Target, the nickel-binding C-terminal domain of a bacterial NikR transcription factor: MEKRLGFVGLIIEDREHNAANVNMLLSEFGDIILSRTGVPCPERNCSAITLVIDASTDQLGSLTGRLGRIAGVSVKSMLSKMQHA

Starting design, a 94-residue minibinder: SNSIDGGDYVKMELRRFLSGKGKPILWVSVTLLRKGRVIMVIEFNASKILRVARRGSNVYIYFKAGNVTRVKIPEKDAKRLFRVLLEALRIVNS

Here is the predicted structure of the unmutated complex.
């Protein structure tokens, strides 16, 4: 599967173990992650993480699927598209 | 130069992690603080960087995947970030 540039956005509620569980998952997928940005928002009891990735659809699906199983974590993602004529 | 009320600054680290497979990953971590509060953390996977360049307050990070990220910060911090990125590249390419 061809790798494509993409993004993943996370909103992580401040729950016991959520930061650790998310960080562990992101470490497992470290090979597809180019950069990440974290923004804490303690006033809203959450944090945001954005990732720039270079991944196949299968790799992205595995990452987002596992992240989505964590209670209190919302995930949205996008991969670049190829133009179809 | 203008001072910002009470202590904006930039902290930079090289951080070493093991992946889920035990493979080492070197991150360049940039923390932006305002009045002692973390505003943002930006981290770059050094093994994914092709090269870096600096022009004044701008640091350009060219990734192997073909994209470019620009970090604009005060020139003294940009000089420091550039040196940290070069050191990270030296480590991962050694």
């Amino acid at each position: 599967m061809e790798k494509r540039l993409g993004f993943v956005g996370l909103i992580i509620e401040d729950r016991e173990h959520n930061a650790a569980n998310v960080n562990m998952l992101l470490s497992e997928f470290g090979d597809i992650i180019l950069s990440r940005t974290g923004v804490p928002c303690p006033e809203r009891n959450c944090s945001a993480i954005t990732l720039v990735i270079d991944a196949s659809t299968d790799q992205l699906g595995s990452l987002t699927g596992r992240l989505g199983r964590i209670a209190g974590v919302s995930v949205k993602s996008m991969l670049s598209k190829m133009q179809h004529a | 130069s203008n001072s910002i009320d009470g202590g904006d600054y930039v902290k930079m680290e090289l951080r070493r992690f093991l992946s889920g497979k035990g493979k080492p990953i070197l991150w360049v971590s940039v923390t932006l603080l305002r009045k002692g509060r973390v505003i943002m953390v930006i981290e770059f996977n050094a093994s994914k960087i092709l090269r870096v360049a600096r022009r004044g307050s701008n640091v350009y990070i060219y990734f192997k995947a073909g994209n470019v990220t620009r970090v604009k910060i005060p020139e003294k911090d940009a000089k420091r970030l550039f040196r940290v990125l070069l050191e990270a590249l030296r480590i991962v390419n050694s």

The site centres on the target strand from L34 to P40, flanked by helix residues S27, G30 and D31. The binder's fourth strand pairs with it through backbone hydrogen bonds from V41, E43 and N45. All structures and outcomes here come from computed predictions, not measurements. Below, residues belong to the binder unless assigned to the target, and each mutant is compared with the reference, the best design so far.

D8 has no steady target contact, and S19 grazes target S27. If D8N+S19A is made, would you call the result a stronger or weaker binder? Stronger, by prediction, and it becomes the reference. N8 and A19 make no new contacts, so the interface does not explain the gain.

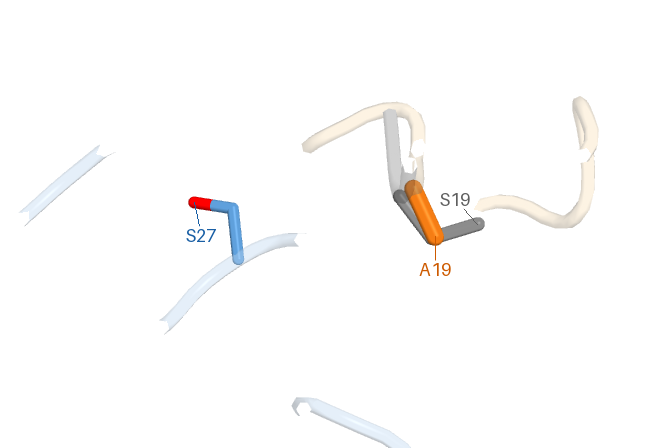
S19A beside target S27, with the old side chain gray, the new one orange and the target blue. These views use one predicted model apiece and draw its polar contacts as dashes; the text goes by what most predictions agree on, which may be fewer bonds.

V38 rests on target P40, I42 brushes target R36 and T37, and T69 has no steady partner. Is V38R+I42L+T69E likely to harm binding? No, it is predicted to help, and becomes the reference. L42 settles against target T37 and E69 hydrogen-bonds to target S35, gains that probably outweigh R38's lighter touch on target P40.

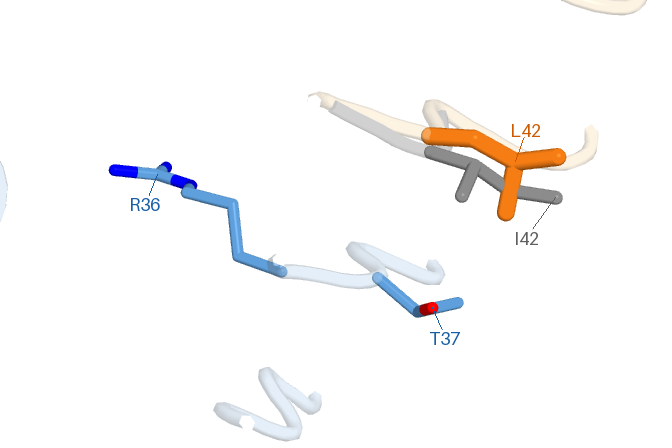
I42L beside target R36 and T37.

S57 and P74 lie in loops off the interface. Would you expect S57A+P74S to loosen the binder's hold? No, the modelled hold is about the same, and the reference stays. Neither new residue engages the target.

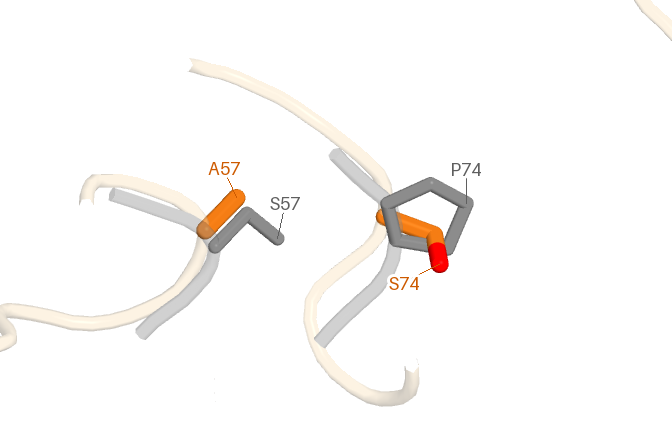
S57A+P74S, with no target residue nearby.

F17, I25 and F44 lie against target S27, G30 and S35 respectively, and E69 hydrogen-bonds to that S35. Does F17I+I25R+F44M+E69D hurt binding? Yes, predicted binding falls sharply. R25 gains a salt bridge to target D31 and a hydrogen bond to the target S27 backbone, but K48 loses its own bridge to that aspartate. I17, M44 and D69 only skim the target, and L42's packing goes, suggesting that new polar bonds cannot repay the lost fit.

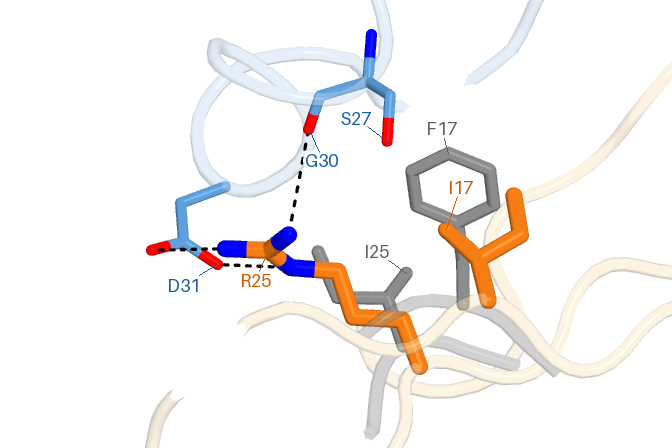
I25R and F17I beside target S27, G30 and D31.

M40 covers target T37 and V39, N45 hydrogen-bonds to the backbone of target G30, I33 and L34, and K48 contacts target D31 and L34. With M40L+N45W+K48Y, is the binder stronger or weaker? Much weaker in the prediction, with no reliable binding position. Tryptophan probably cannot reproduce asparagine's compact hydrogen bonding, though the other replacements may contribute.

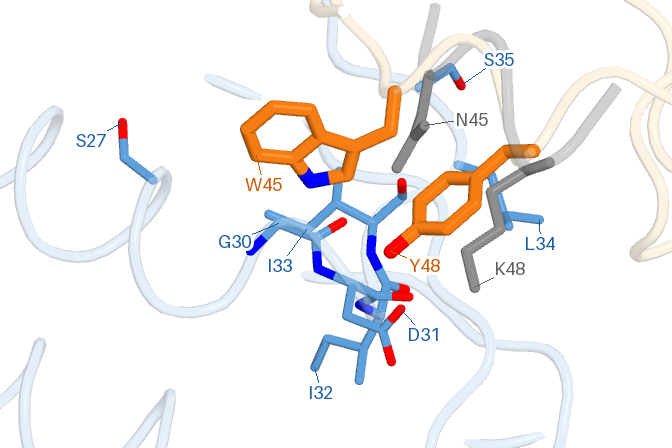
K48Y and N45W, overlaid on the reference pose, beside target S27 and G30 through S35.

F17 meets target S27, E43 forms a salt bridge with target R36, F63 leans on target L34, and A65 on target D54. Is F17Y+E43F+F63N+A65V likely to be harmful? Yes, harm is predicted. F43 keeps the backbone pairing without the bridge, and V65 still meets target D54, but Y17 and N63 make only glancing contact. Thinner packing may be part of the cost.

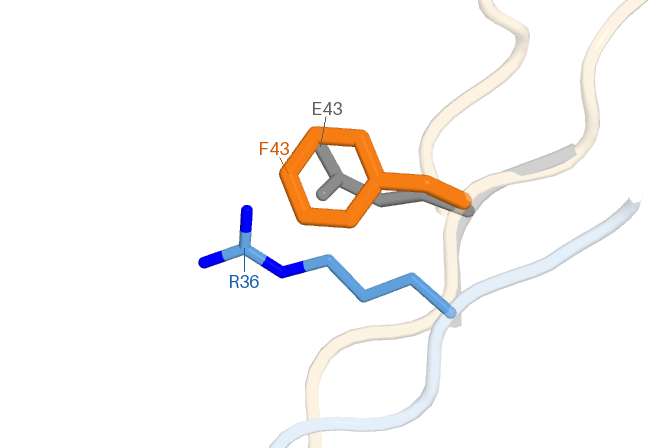
E43F beside target R36.

I25, L42 and F63 sit against target G30, T37 and L34 respectively. Would you expect I25T+L42G+F63N to loosen the hold? Yes, the computed hold loosens greatly. T25 loses steady contact, while G42 and N63 scarcely reach the target. Lost hydrophobic packing is the likely reason, and glycine may also unsettle the pairing strand.

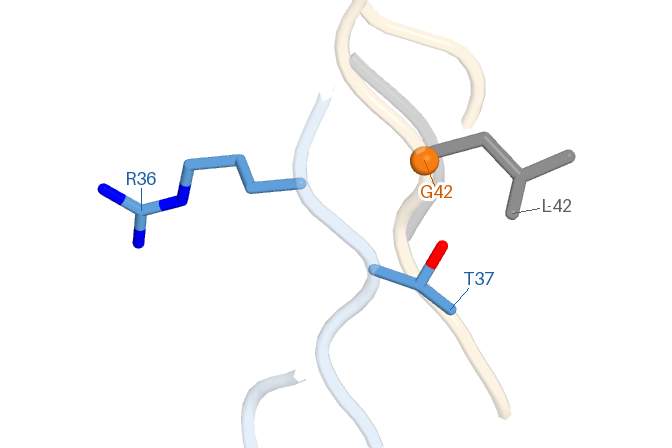
L42G beside target R36 and T37.

R37 lies along target P42 and forms a salt bridge with target E43, while A65 touches target D54. Does R37M+A65L hurt binding? Yes, badly, according to the prediction. The uncharged M37 holds neither partner. L65 adds contact with target L34, but N67 leaves target L5. The missing charge, a crowded loop or both could be responsible.

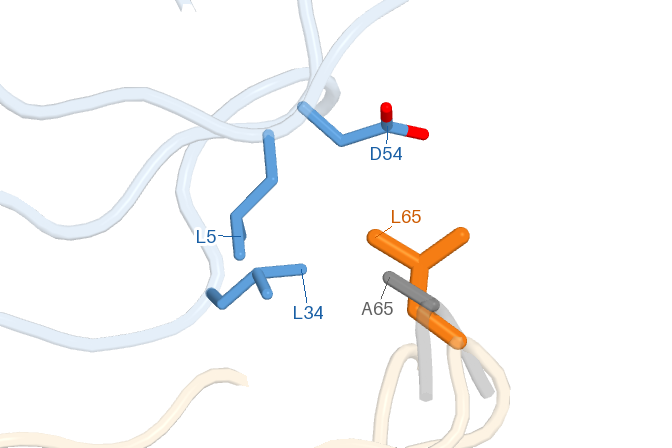
A65L beside target L5, L34 and D54.

A19 grazes target S27, and E69 hydrogen-bonds to target S35. Would you call A19I+E69Y stronger or weaker? Far weaker, as modelled. I19 now presses on target S27 and E28, while Y69 loses the bond and merely brushes target T37. That loss may matter, or the bulkier side chains may disturb the fit.

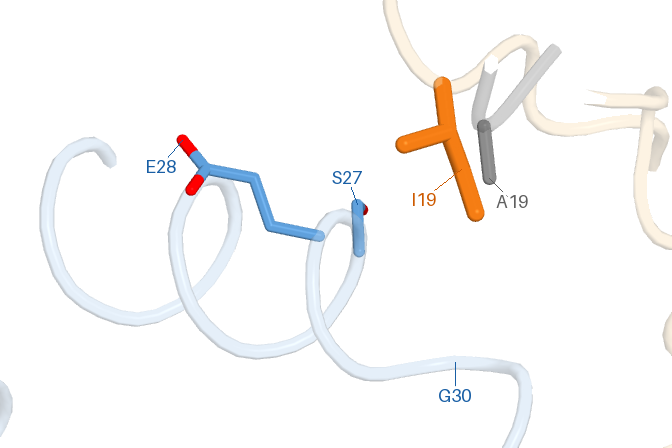
A19I beside target S27, E28 and G30.

V41 pairs with the backbone of target G38, and A65 rests on target D54. Is V41I+A65L likely to harm binding? Yes, the predicted harm is large. I41 keeps its backbone bond and L65 reaches target L5, L34 and D54, but K48 loses its salt bridge and N67 again leaves target L5. The repetition suggests that leucine displaces its neighbour, although A65L is not tested alone.

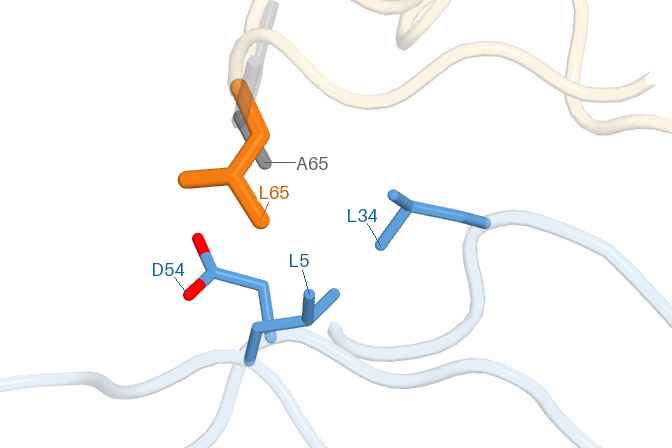
A65L with target L5, L34 and D54.

S29 has no steady partner, L42 lies on target T37, and E69 bonds to target S35. Would you expect S29Q+L42K+E69P to loosen the hold? Yes, it loosens in the prediction. K42 keeps the packing and adds a hydrogen bond to target T37, but neither Q29 nor P69 engages the target. Proline removes glutamate's hydrogen bond and may distort its strand.

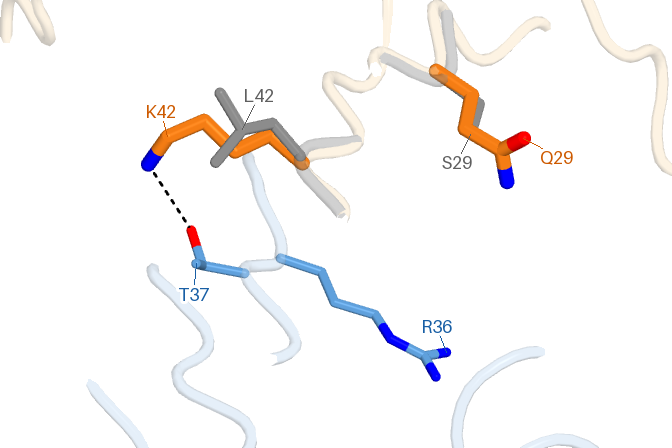
L42K and S29Q with target R36 and T37.

I25 meets target G30, R38 skims target P40, M40 covers target T37 and V39, and E43 pairs with target R36. Does I25T+R38K+M40G+E43R hurt binding? Yes, computed binding declines. K38 changes little, but T25 and G40 give up packing. R43 keeps the backbone bond while placing a positive charge beside target R36, so repulsion may add to the loss.

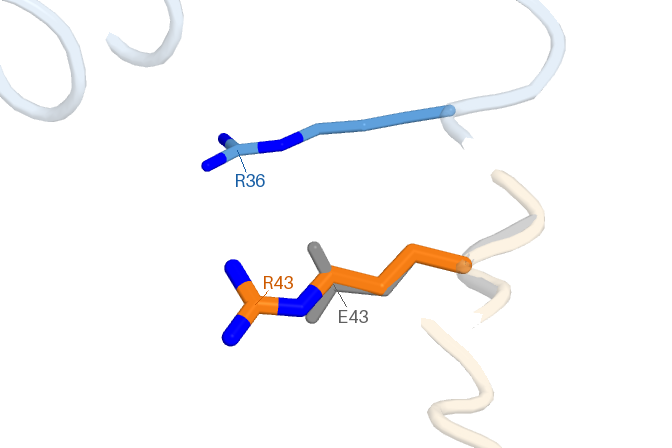
E43R beside target R36.

F17, A65 and N67 touch target S27, D54 and L5 respectively, while N45 bonds to the target backbone. Is F17H+N45F+A65T+N67W a stronger or weaker binder? Much weaker, by prediction, and it cannot be placed reliably on the target. Phenylalanine lacks asparagine's hydrogen-bonding amide, one plausible cause among four changes.

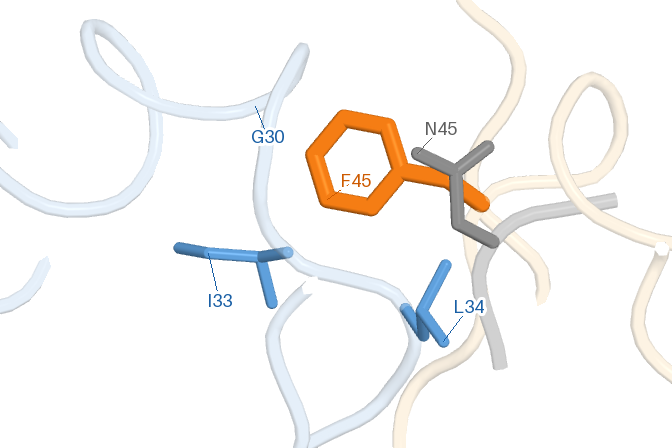
N45F beside target G30, I33 and L34.

R37 engages target P42 and E43, I39 brushes target V39 and P40, F63 meets target L34, and E69 bonds to target S35. Is R37K+I39R+F63Y+E69Q likely to be harmful? Yes, severe harm is predicted. No dependable complex emerges, so contacts cannot explain it. Three replacements are chemically mild, but even these alter reach, polarity or charge.

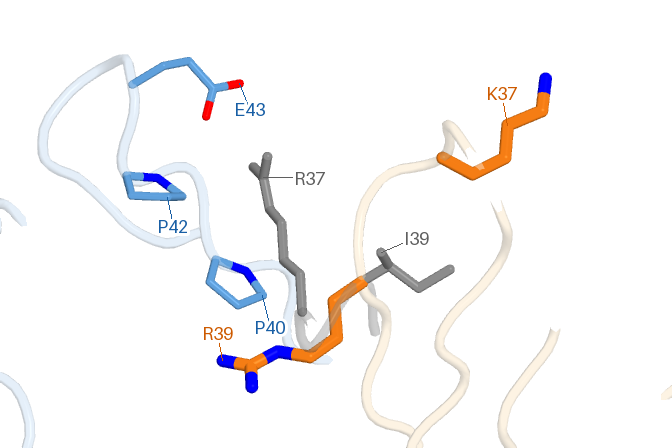
I39R and R37K beside target P40, P42 and E43.

R38 and I39 lightly touch target P40, and N45 bonds to target G30, I33 and L34. Would you expect R38F+I39F+N45L to loosen the hold? Yes, the modelled hold is far looser, and the binder's placement is uncertain. Leucine is close to asparagine in size, hinting that position 45 needs polarity, though the two phenylalanines could also be at fault.

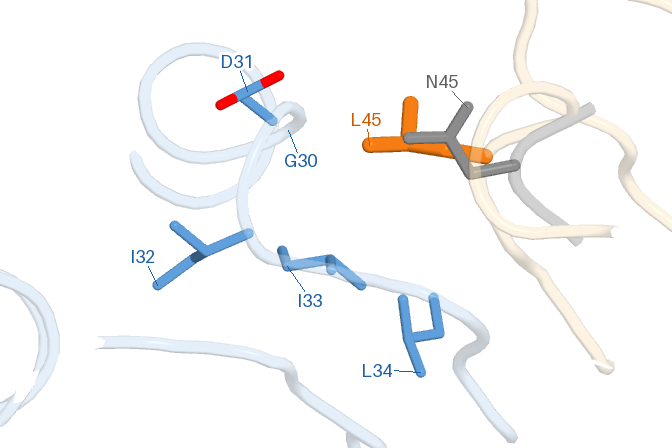
N45L, overlaid on the reference pose, beside target G30 through L34.

R16 in the second strand, S57 and P74 in loops, and K79 in the helix all lack steady target contacts. Does R16L+S57A+P74S+K79R hurt binding? No, it improves predicted binding and becomes the reference. The new residues make no steady contacts either, and E43 even loses its salt bridge to target R36, so contacts leave the gain unexplained. Since S57A+P74S alone is neutral, R16L or K79R probably contributes, perhaps through the binder's own fold.

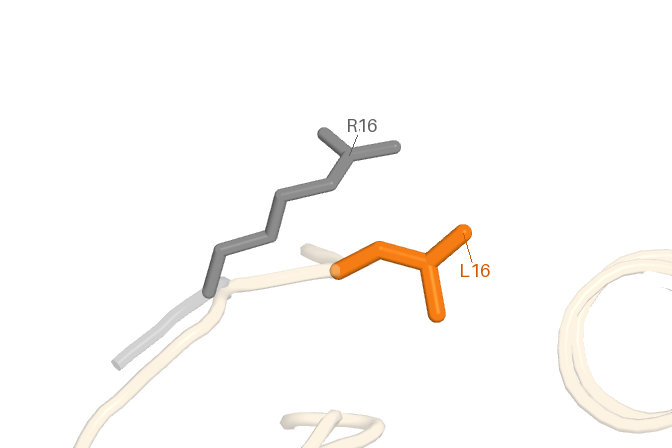
R16L, with the earlier binder overlaid on the mutant's pose and no target residue nearby.

This mutant is the best overall, carrying D8N+R16L+S19A+V38R+I42L+S57A+T69E+P74S+K79R. Its interface is modelled with confidence, and it is predicted to bind far better than the starting design.

Its sequence: SNSIDGGNYVKMELRLFLAGKGKPILWVSVTLLRKGRRIMVLEFNASKILRVARRGANVYIYFKAGNVERVKISEKDARRLFRVLLEALRIVNS

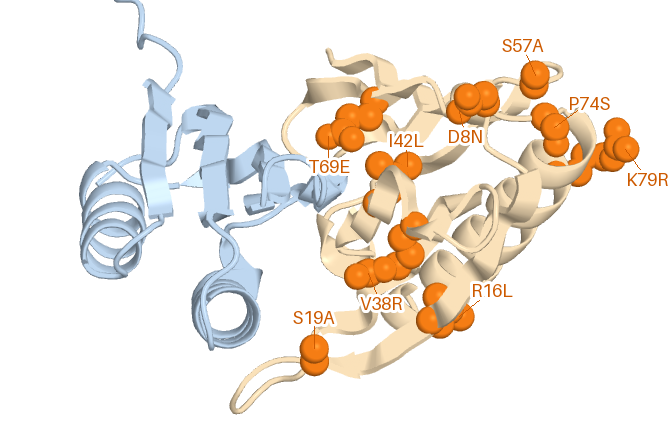
The final complex, with the target pale blue, the binder pale orange and side chains that differ from the start as orange spheres.

The predictions favor a binder that pairs with target G38, R36 and L34 through the backbone at positions 41, 43 and 45. Side-chain preferences are inferences from grouped replacements. They point to asparagine at 45 for the backbone of target G30 and I33, glutamate at 69 for target S35, arginine at 37 for target E43, and lysine at 48 beside target D31. Hydrophobic packing comes from I25, W27, M40, L42, F44 and F63, while a small residue at 65 appears to leave N67 room to reach target L5. Glutamate remains at 43, though its salt bridge seems dispensable.

The predictions disfavor hydrophobic residues at 45, leucine at 65, glycine or proline in the contacting strands, smaller or polar substitutes for the packing residues, and positive charge facing target R36. An added contact is a poor bargain when established ones are lost with it.